# Side-chain requirements of a nanobody designed against an AlpA family regulator

The starting design was a 126-residue nanobody, modelled with all three of its complementarity-determining regions (CDRs) against an AlpA family transcriptional regulator. Residues are numbered sequentially along each chain, not by an antibody scheme.

Target sequence: MPNSSQDGDTLINKQTVSFKVGFGKTKLAEMVKNNQFPQPIRFSQNCIRWRLSEVNQWIEEQAATRNIQGGNE

Starting design: QVQLQESGGGLVQAGGSLRLSCAASGNDSRPAAMGWYRQAPGKERELVASIMWNGVTKYADSVKGRFTISRDNAKNTVYLQMNSLKPEDTAVYYCAALYGYVPPSRFDKEENYDYWGQGTQVTVSS

A model of the two together, with the target as the first chain:
């Protein structure tokens, strides 16, 4: 699967991020607020975007941590 | 503005135990990670233990098996249970909190921690 840094990045909106990560918009906003998801780029109050590469990297990082969680609950 | 309040330090005999607490306040958001660093006289500050919001932990090799970090997300509080204390554990212990996203591979890096407590002295006598 070619996914290189030469592809140039794409800015995606909240709806697209929500579909890619499988969380509703309310959960996504909560995660952003609580530093659990990459911060968006804010062009205006109602125009926020994420870099696609950062969203994809976040997905990979969550998959990578499923077997190494060792914190107490 | 985030403030960190440490408690639980003190003087203890070698082989003893202490439990440190640190509560973060002043922000409605939750930190991505919290942790403990320590600095002994004449030495650089070093990681002791850190914990991410999702439970991933990191420990210094010198404390593995003896110290346990845990958290209470509802209170934005982190704890450090220190067992089998040795004189070389003597140091000022600083609580630190990271507000901002970092990946699991970098949450233990000192330069990413934005807020620091005043420190609490732990002294282990032989």
């Amino acid at each position: 699967m070619p996914n290189s840094s030469q592809d140039g990045d794409t800015l995606i909106n909240k709806q697209t991020v929500s579909f890619k990560v499988g969380f509703g918009k309310t959960k996504l906003a909560e995660m952003v607020k609580n530093n659990q998801f990459p911060q968006p780029i804010r062009f205006s109050q109602n125009c926020i975007r994420w870099r696609l590469s950062e969203v994809n990297q976040w997905i990979e990082e969550q998959a990578a941590t499923r077997n190494i969680q060792g914190g107490n609950e | 503005q985030v403030q960190l309040q440490e408690s639980g330090g003190g003087l203890v005999q070698a082989g003893g135990s202490l439990r440190l607490s640190c509560a973060a306040s002043g922000n409605d958001s939750r930190p991505a990670a919290m942790g403990w660093y320590r600095q002994a006289p004449g030495k650089e500050r070093e990681l002791v233990a850190s914990i991410m919001w999702n439970g991933v932990t990191k420990y210094a090799d010198s404390v593995k098996g003896r110290f346990t970090i845990s958290r209470d997300n509802a209170k934005n509080t982190v704890y450090l249970q220190m067992n089998s204390l040795k004189p070389e554990d003597t140091a000022v212990y600083y609580c630190a909190a990271l507000y901002g996203y970092v990946p699991p591979s970098r949450f233990d890096k000192e330069e990413n921690y934005d807020y620091w407590g005043q420190g609490t002295q732990v002294t282990v006598s032989s």

The nanobody lay across a target loop and the helices on either side. In CDR1, Ser29 rested on the target's Lys33, while Arg30 packed against Asn34 and made backbone hydrogen bonds with Asn34 and Asn35. In CDR2, Trp53 met the target's Gln36 and Val56 met Thr65.

In CDR3, Gly100 made a backbone hydrogen bond with the target's Asn35, and Tyr101 packed against Gln36, Phe37, Pro38 and Trp58 while hydrogen bonding to Glu61. The binder's Pro103 and Pro104 lay on the helix bearing Glu61.

All structures and outcomes described here were computed, and none was checked by experiment. Each design was made by editing the best one so far, the incumbent, and was compared with it.

## The CDR2 and CDR3 surfaces

The first design, W53F, altered the binder tryptophan that lay against the target's Gln36. The variant was predicted to bind less tightly than the incumbent. It had no reliable placement on the target, so its contacts could not be read. Phenylalanine offers less surface than tryptophan and may have covered the glutamine less well in these surroundings.

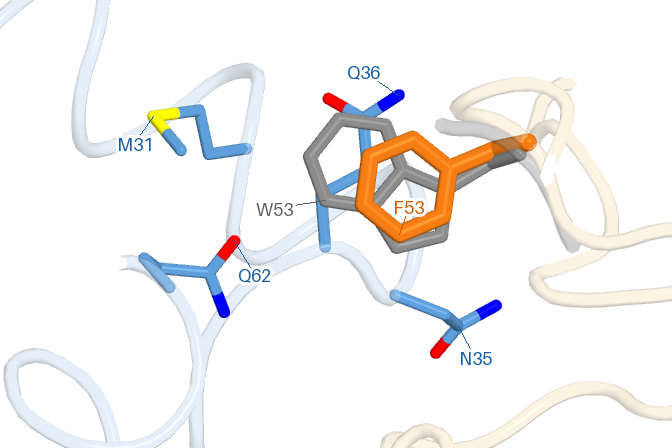
W53F beside target Met31, Asn35, Gln36 and Gln62, with the old side chain in gray, the new one in orange and target residues in blue. The close-ups each come from a single predicted structure, whose polar contacts are dashed; a bond that most other predictions lack is treated as absent in the text.

Y99K/P104G changed two CDR3 residues: Tyr99, which grazed the target's Asn35, and Pro104, which packed on Glu61 and Thr65. For predicted binding, the pair was detrimental. The complex became uncertain. Glycine removes packing surface and loosens the backbone, while lysine replaces a ring with a flexible, charged chain, and either could have been responsible.

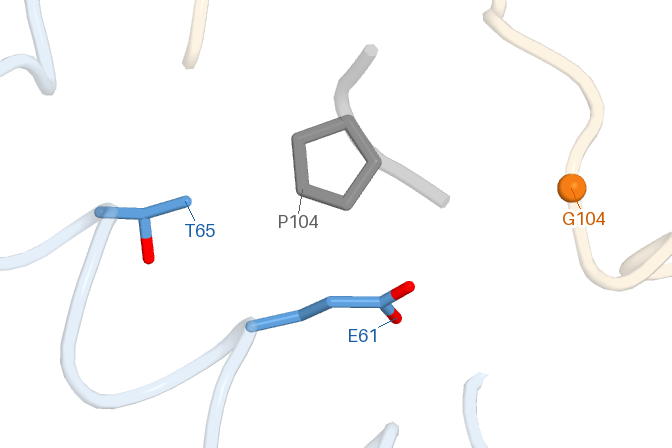
P104G near target Glu61 and Thr65, with the variant laid onto the earlier design's pose.

G55T added a side chain at a CDR2 position with no consistent target contact. According to the prediction, it left the binder about as good at holding the target as before. Thr55 hydrogen bonded to the target's Gln69, but a bond at the exposed rim probably gains little over those both groups can make with water. The edit was not kept.

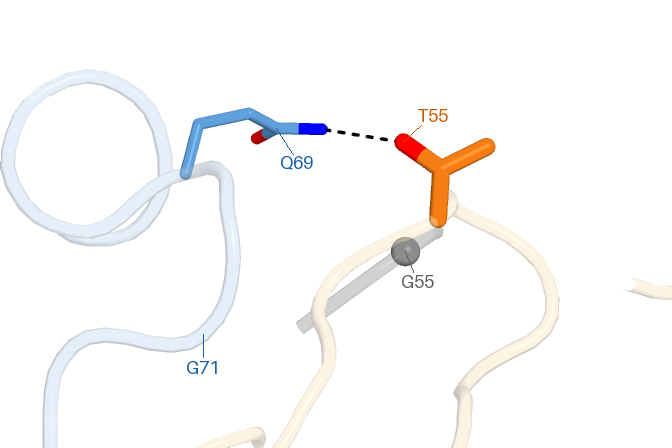
G55T with target Gln69 and Gly71.

G55P replaced the same glycine with the most constrained residue. In the model, this variant looked neither better nor worse than the incumbent. Pro55 only brushed the target's Gln69 and Gly70. Tolerance of proline suggested that glycine's flexibility was not needed here, although the incumbent remained unchanged.

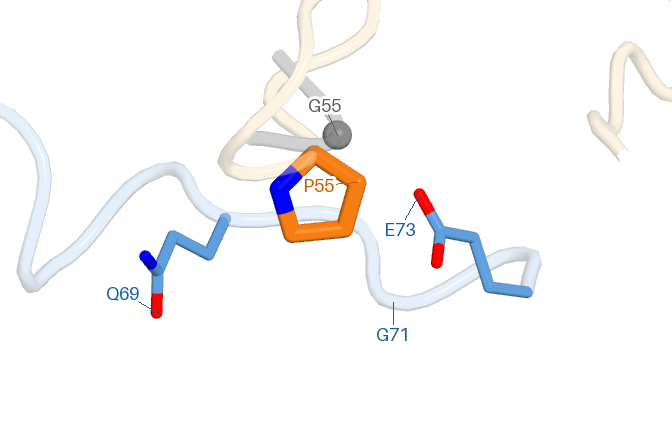
G55P with target Gln69, Gly71 and Glu73.

## Around the target's Asn35

P31H altered a CDR1 proline in slight contact with the target's Asn35. Predicted binding deteriorated relative to the incumbent. No dependable arrangement of the complex emerged. The proline may have mattered mainly for loop shape, holding the neighboring Arg30 where its backbone hydrogen bonds could form.

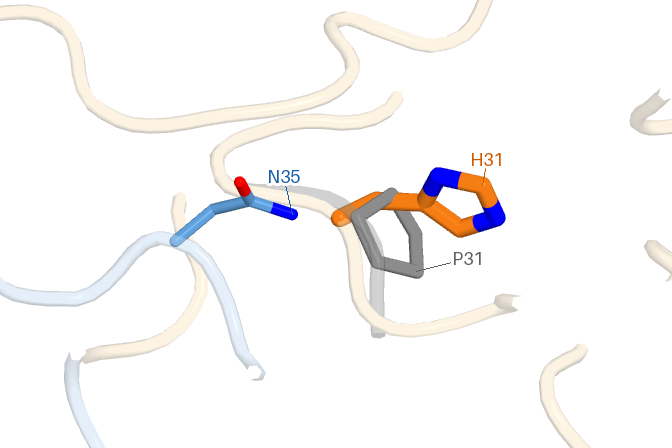
P31H near target Asn35, with the variant laid onto the earlier design's pose.

Y99R returned to the binder tyrosine at the edge of the target's Asn35. When it was introduced, the modelled complex was weaker. As with the lysine-containing design, the binder's position was poorly defined. Since the tyrosine had made so little contact, its ring may instead have supported the conformation of CDR3.

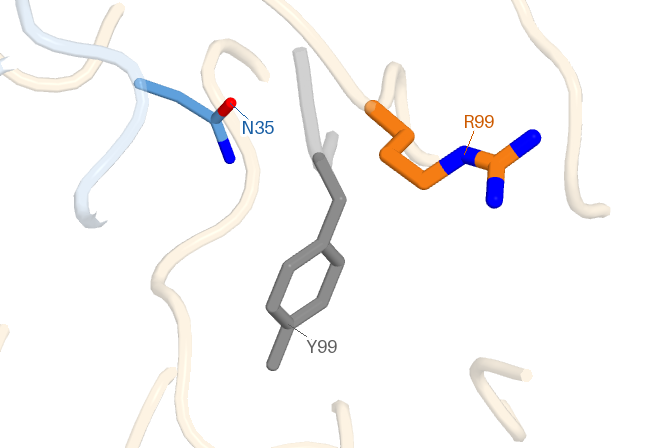
Y99R beside target Asn35.

G55K/Y101V combined an edit at the free-standing Gly55 with one at Tyr101, which contacted the target's Gln36, Phe37, Pro38, Trp58 and Glu61. The variant was expected to bind less tightly than the incumbent. Its placement was again unreliable. Valine has neither the reach nor the hydroxyl of tyrosine, making Y101V the likelier cause, though the two edits were never separated.

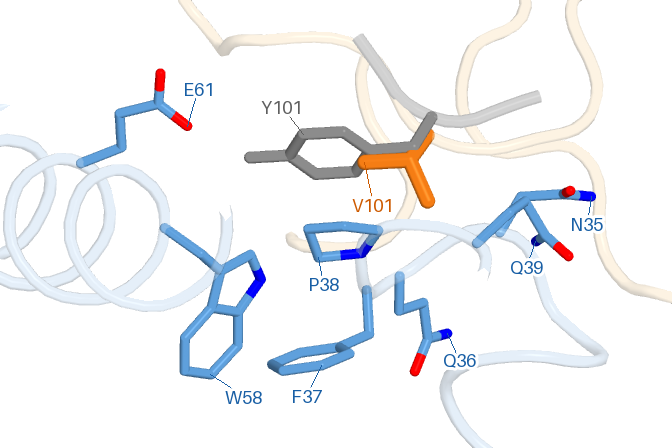
Y101V among target Asn35, Gln36, Phe37, Pro38, Gln39, Trp58 and Glu61, with the variant laid onto the earlier design's pose.

A32V enlarged a CDR1 alanine that lightly touched the target's Asn35. As far as computed binding went, the edit was detrimental. The model could not settle on a complex. A branched side chain may have been too bulky where CDR1 approached the target loop.

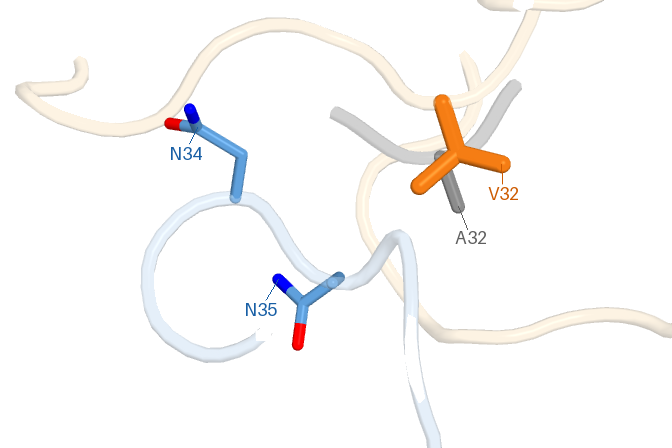
A32V with target Asn34 and Asn35.

G100R placed a long, charged side chain on the CDR3 glycine that made a backbone hydrogen bond with the target's Asn35. According to the prediction, it made the binder better at holding the target. Yet the hydrogen bond disappeared and Arg100 only skimmed Asn35, so the contacts did not explain the gain. Replacing glycine may have restricted the loop usefully. This design became the incumbent.

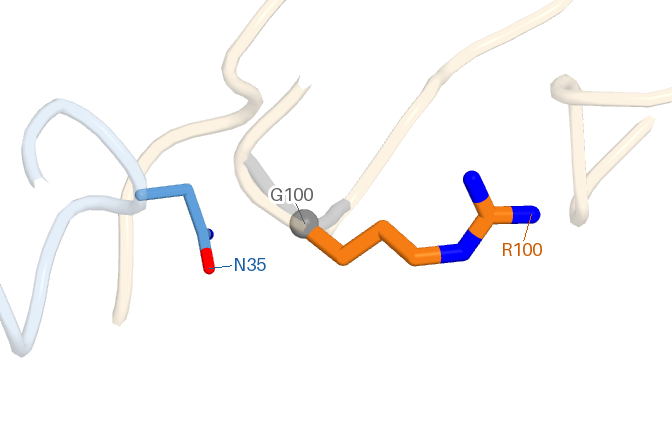
G100R beside target Asn35.

R30F/A32L altered Arg30, with its packing on the target's Asn34 and backbone bonds to Asn34 and Asn35, together with Ala32, which now packed on Asn35. The variant looked like a far worse binder than the incumbent in the prediction. No credible pose was obtained. Crowding by leucine would agree with the A32V result, but phenylalanine may also have suited this polar patch poorly.

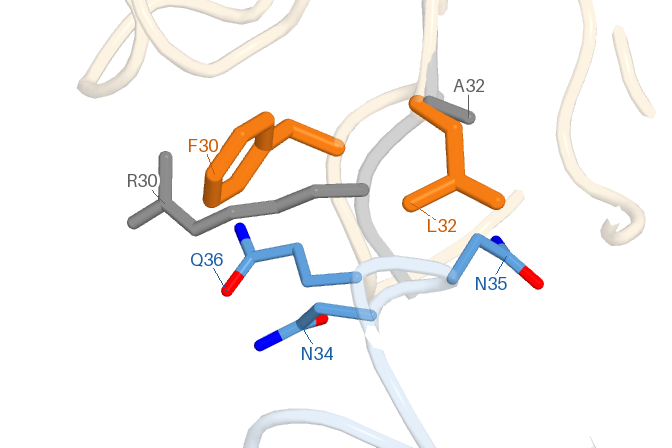
R30F/A32L near target Asn34, Asn35 and Gln36, with the variant laid onto the earlier design's pose.

## CDR3 and the target helix bearing Glu61

P104L replaced a binder proline that, in the incumbent, packed only on the target's Glu61. Predicted binding improved. Leu104 packed against both Glu61 and Thr65 and formed a backbone hydrogen bond with Glu61. The binder's Pro103 also reached the target's Gln57, while Tyr101 lost its packing on Gln36.

Unlike proline, leucine has a backbone NH to donate, and its side chain can cover the nonpolar parts of glutamate and threonine. That combination plausibly accounted for the gain, and the edit was carried forward with G100R.

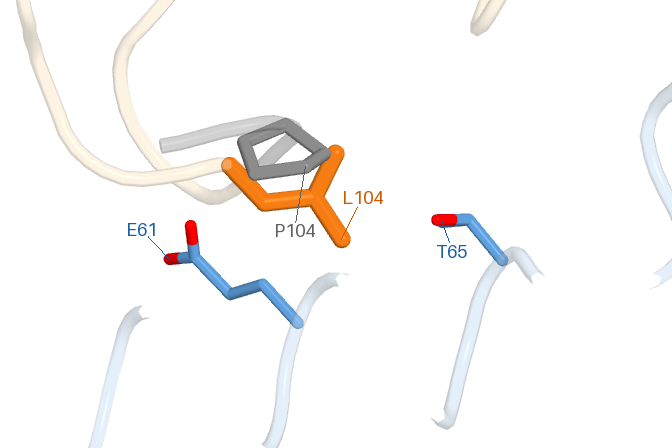
P104L against target Glu61 and Thr65.

L98A shortened a CDR3 leucine that had no regular contact with the target. With this edit, the computed complex was weaker. Ala98 made no steady contact either, but the binder's Pro103 no longer packed on the target's Gln57. The leucine probably helped to position the loop from within the nanobody.

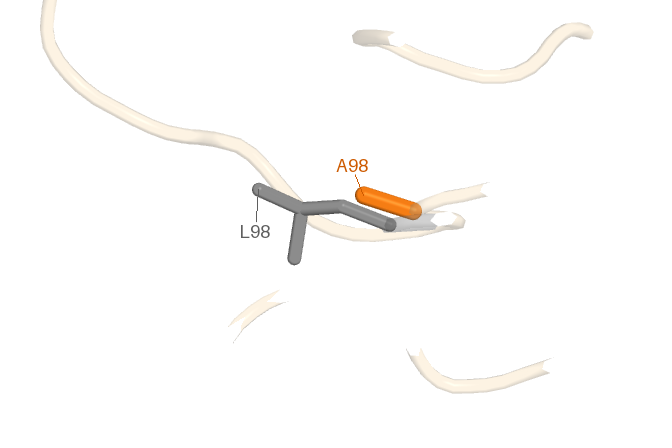
L98A, with no target residue close enough to be drawn.

## CDR2 and the neighboring CDR3

G55S revisited the binder's Gly55, which now lightly touched the target's Ile68, Gly70, Gly71 and Asn72. The variant was predicted to bind about as tightly as the incumbent. Ser55 grazed only Ile68, and the adjacent Asn54 gained packing on the target's Gln69. As with threonine and proline, rearranging peripheral contacts seemed to matter little, and glycine was retained.

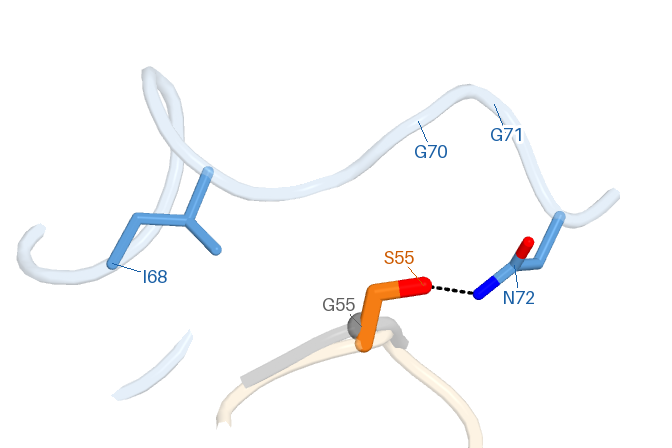
G55S with target Ile68, Gly70, Gly71 and Asn72.

N54S shortened a binder asparagine in marginal contact with the target's Gln62, Thr65 and Ile68. For modelled binding, the edit was detrimental. Ser54 just reached Ile68 and Gln69, no longer touching Gln62 or Thr65. The longer amide may have been better able to meet the polar face of this helix, though contacts so faint offered only a weak explanation.

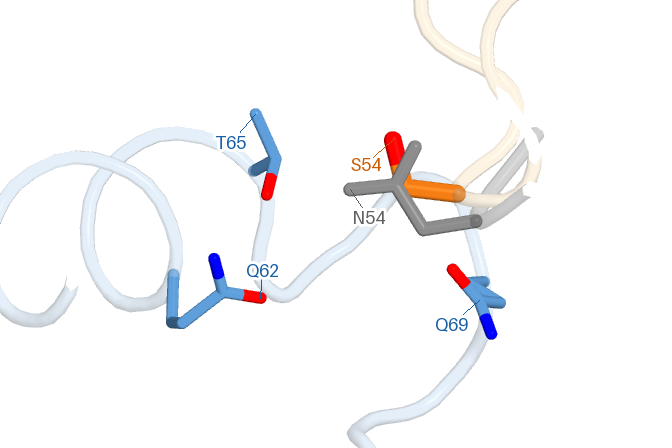
N54S with target Gln62, Thr65 and Gln69.

Y99L put an uncharged, aliphatic residue in place of the binder tyrosine bordering the target's Asn35. According to the prediction, it made the binder worse at holding the target. Leu99 gained a backbone hydrogen bond with Asn35, and Arg100 packed against and hydrogen bonded to the target's Gln39. In CDR1, however, Ser29 lost its packing on the target's Lys33 and Arg30 its backbone bond to Asn34.

Because leucine, like arginine, was unfavorable, added charge could not be the whole explanation at this position. The tyrosine ring may have helped CDR1 and CDR3 to engage the target together.

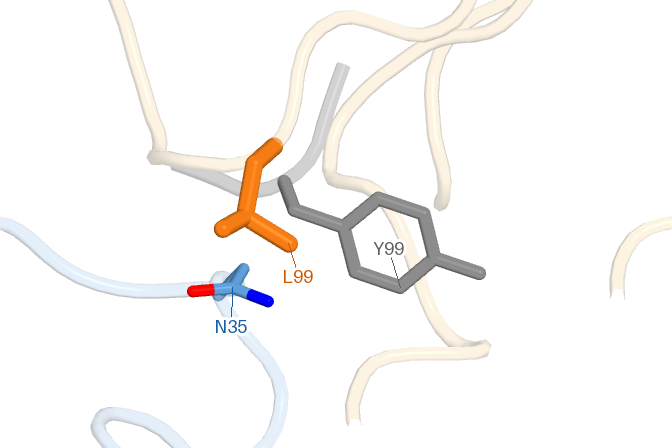
Y99L beside target Asn35.

M52Y/W53F changed adjacent CDR2 residues: Met52, which lacked a steady target contact, and Trp53, which packed on the target's Gln36. In the model, the variant looked like a better binder than the incumbent. Phe53 kept the Gln36 contact, and Tyr52 just touched Glu61. The binder's Asn54 gained a hydrogen bond to the target's Thr65, and Tyr101 gained packing on Asn35 and Gln36, while Pro103 left Gln57.

The two rings may have let CDR2 and CDR3 settle more closely on the target. W53F alone had been unfavorable, but that was before G100R and P104L, and M52Y was never tried alone, so neither edit could be given the credit. Both were kept.

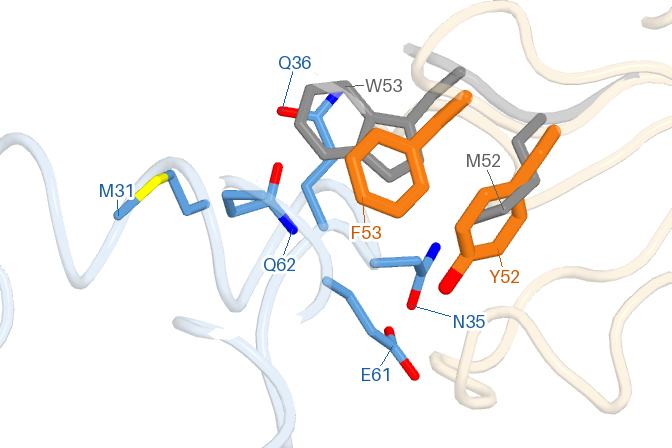
M52Y/W53F with target Met31, Asn35, Gln36, Glu61 and Gln62.

## The interface as a whole

The best design overall was M52Y/W53F/G100R/P104L. It was predicted to bind far better than the starting design, and its interface was modelled with confidence.

Final design: QVQLQESGGGLVQAGGSLRLSCAASGNDSRPAAMGWYRQAPGKERELVASIYFNGVTKYADSVKGRFTISRDNAKNTVYLQMNSLKPEDTAVYYCAALYRYVPLSRFDKEENYDYWGQGTQVTVSS

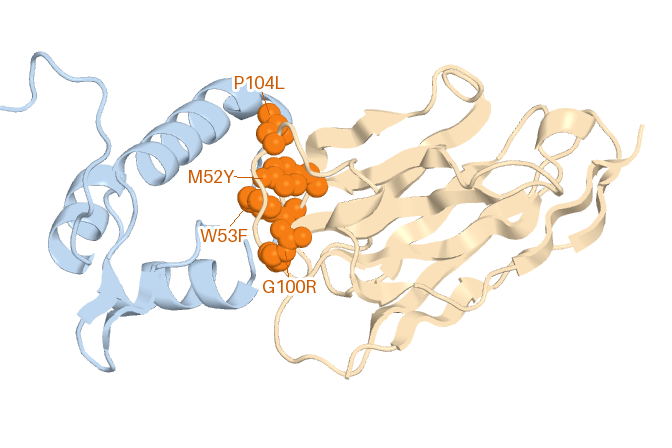
The whole final complex, with the target in pale blue, the binder in pale orange and side chains that differ from the start as orange spheres.

The predictions favored a binder centered on Tyr101, whose ring packed on the target from Asn35 to Pro38 and on Trp58, and which hydrogen bonded to Glu61. Beside it, position 104 did best with leucine, offering nonpolar packing and a backbone bond to Glu61. CDR1 held the target's Lys33 to Asn35 through Ser29, Arg30 and a small Ala32. In CDR2, the favored arrangement was an aromatic residue at 53 against the target's Gln36, with phenylalanine preferred only in the later design containing Tyr52, and Asn54 and Val56 against Thr65.

Residues with little direct contact also counted: the predictions favored arginine over glycine at binder position 100 and the retention of Pro31, Leu98 and Tyr99. Position 55 accepted serine, threonine or proline without benefit. The changes to avoid, on this computed evidence, were enlarging Ala32, shortening Asn54 or Leu98, replacing Pro31 or Tyr99 and, probably, shrinking Tyr101. New contacts at the rim were a poor guide to predicted binding, particularly when they came at the expense of CDR1's hold on the target.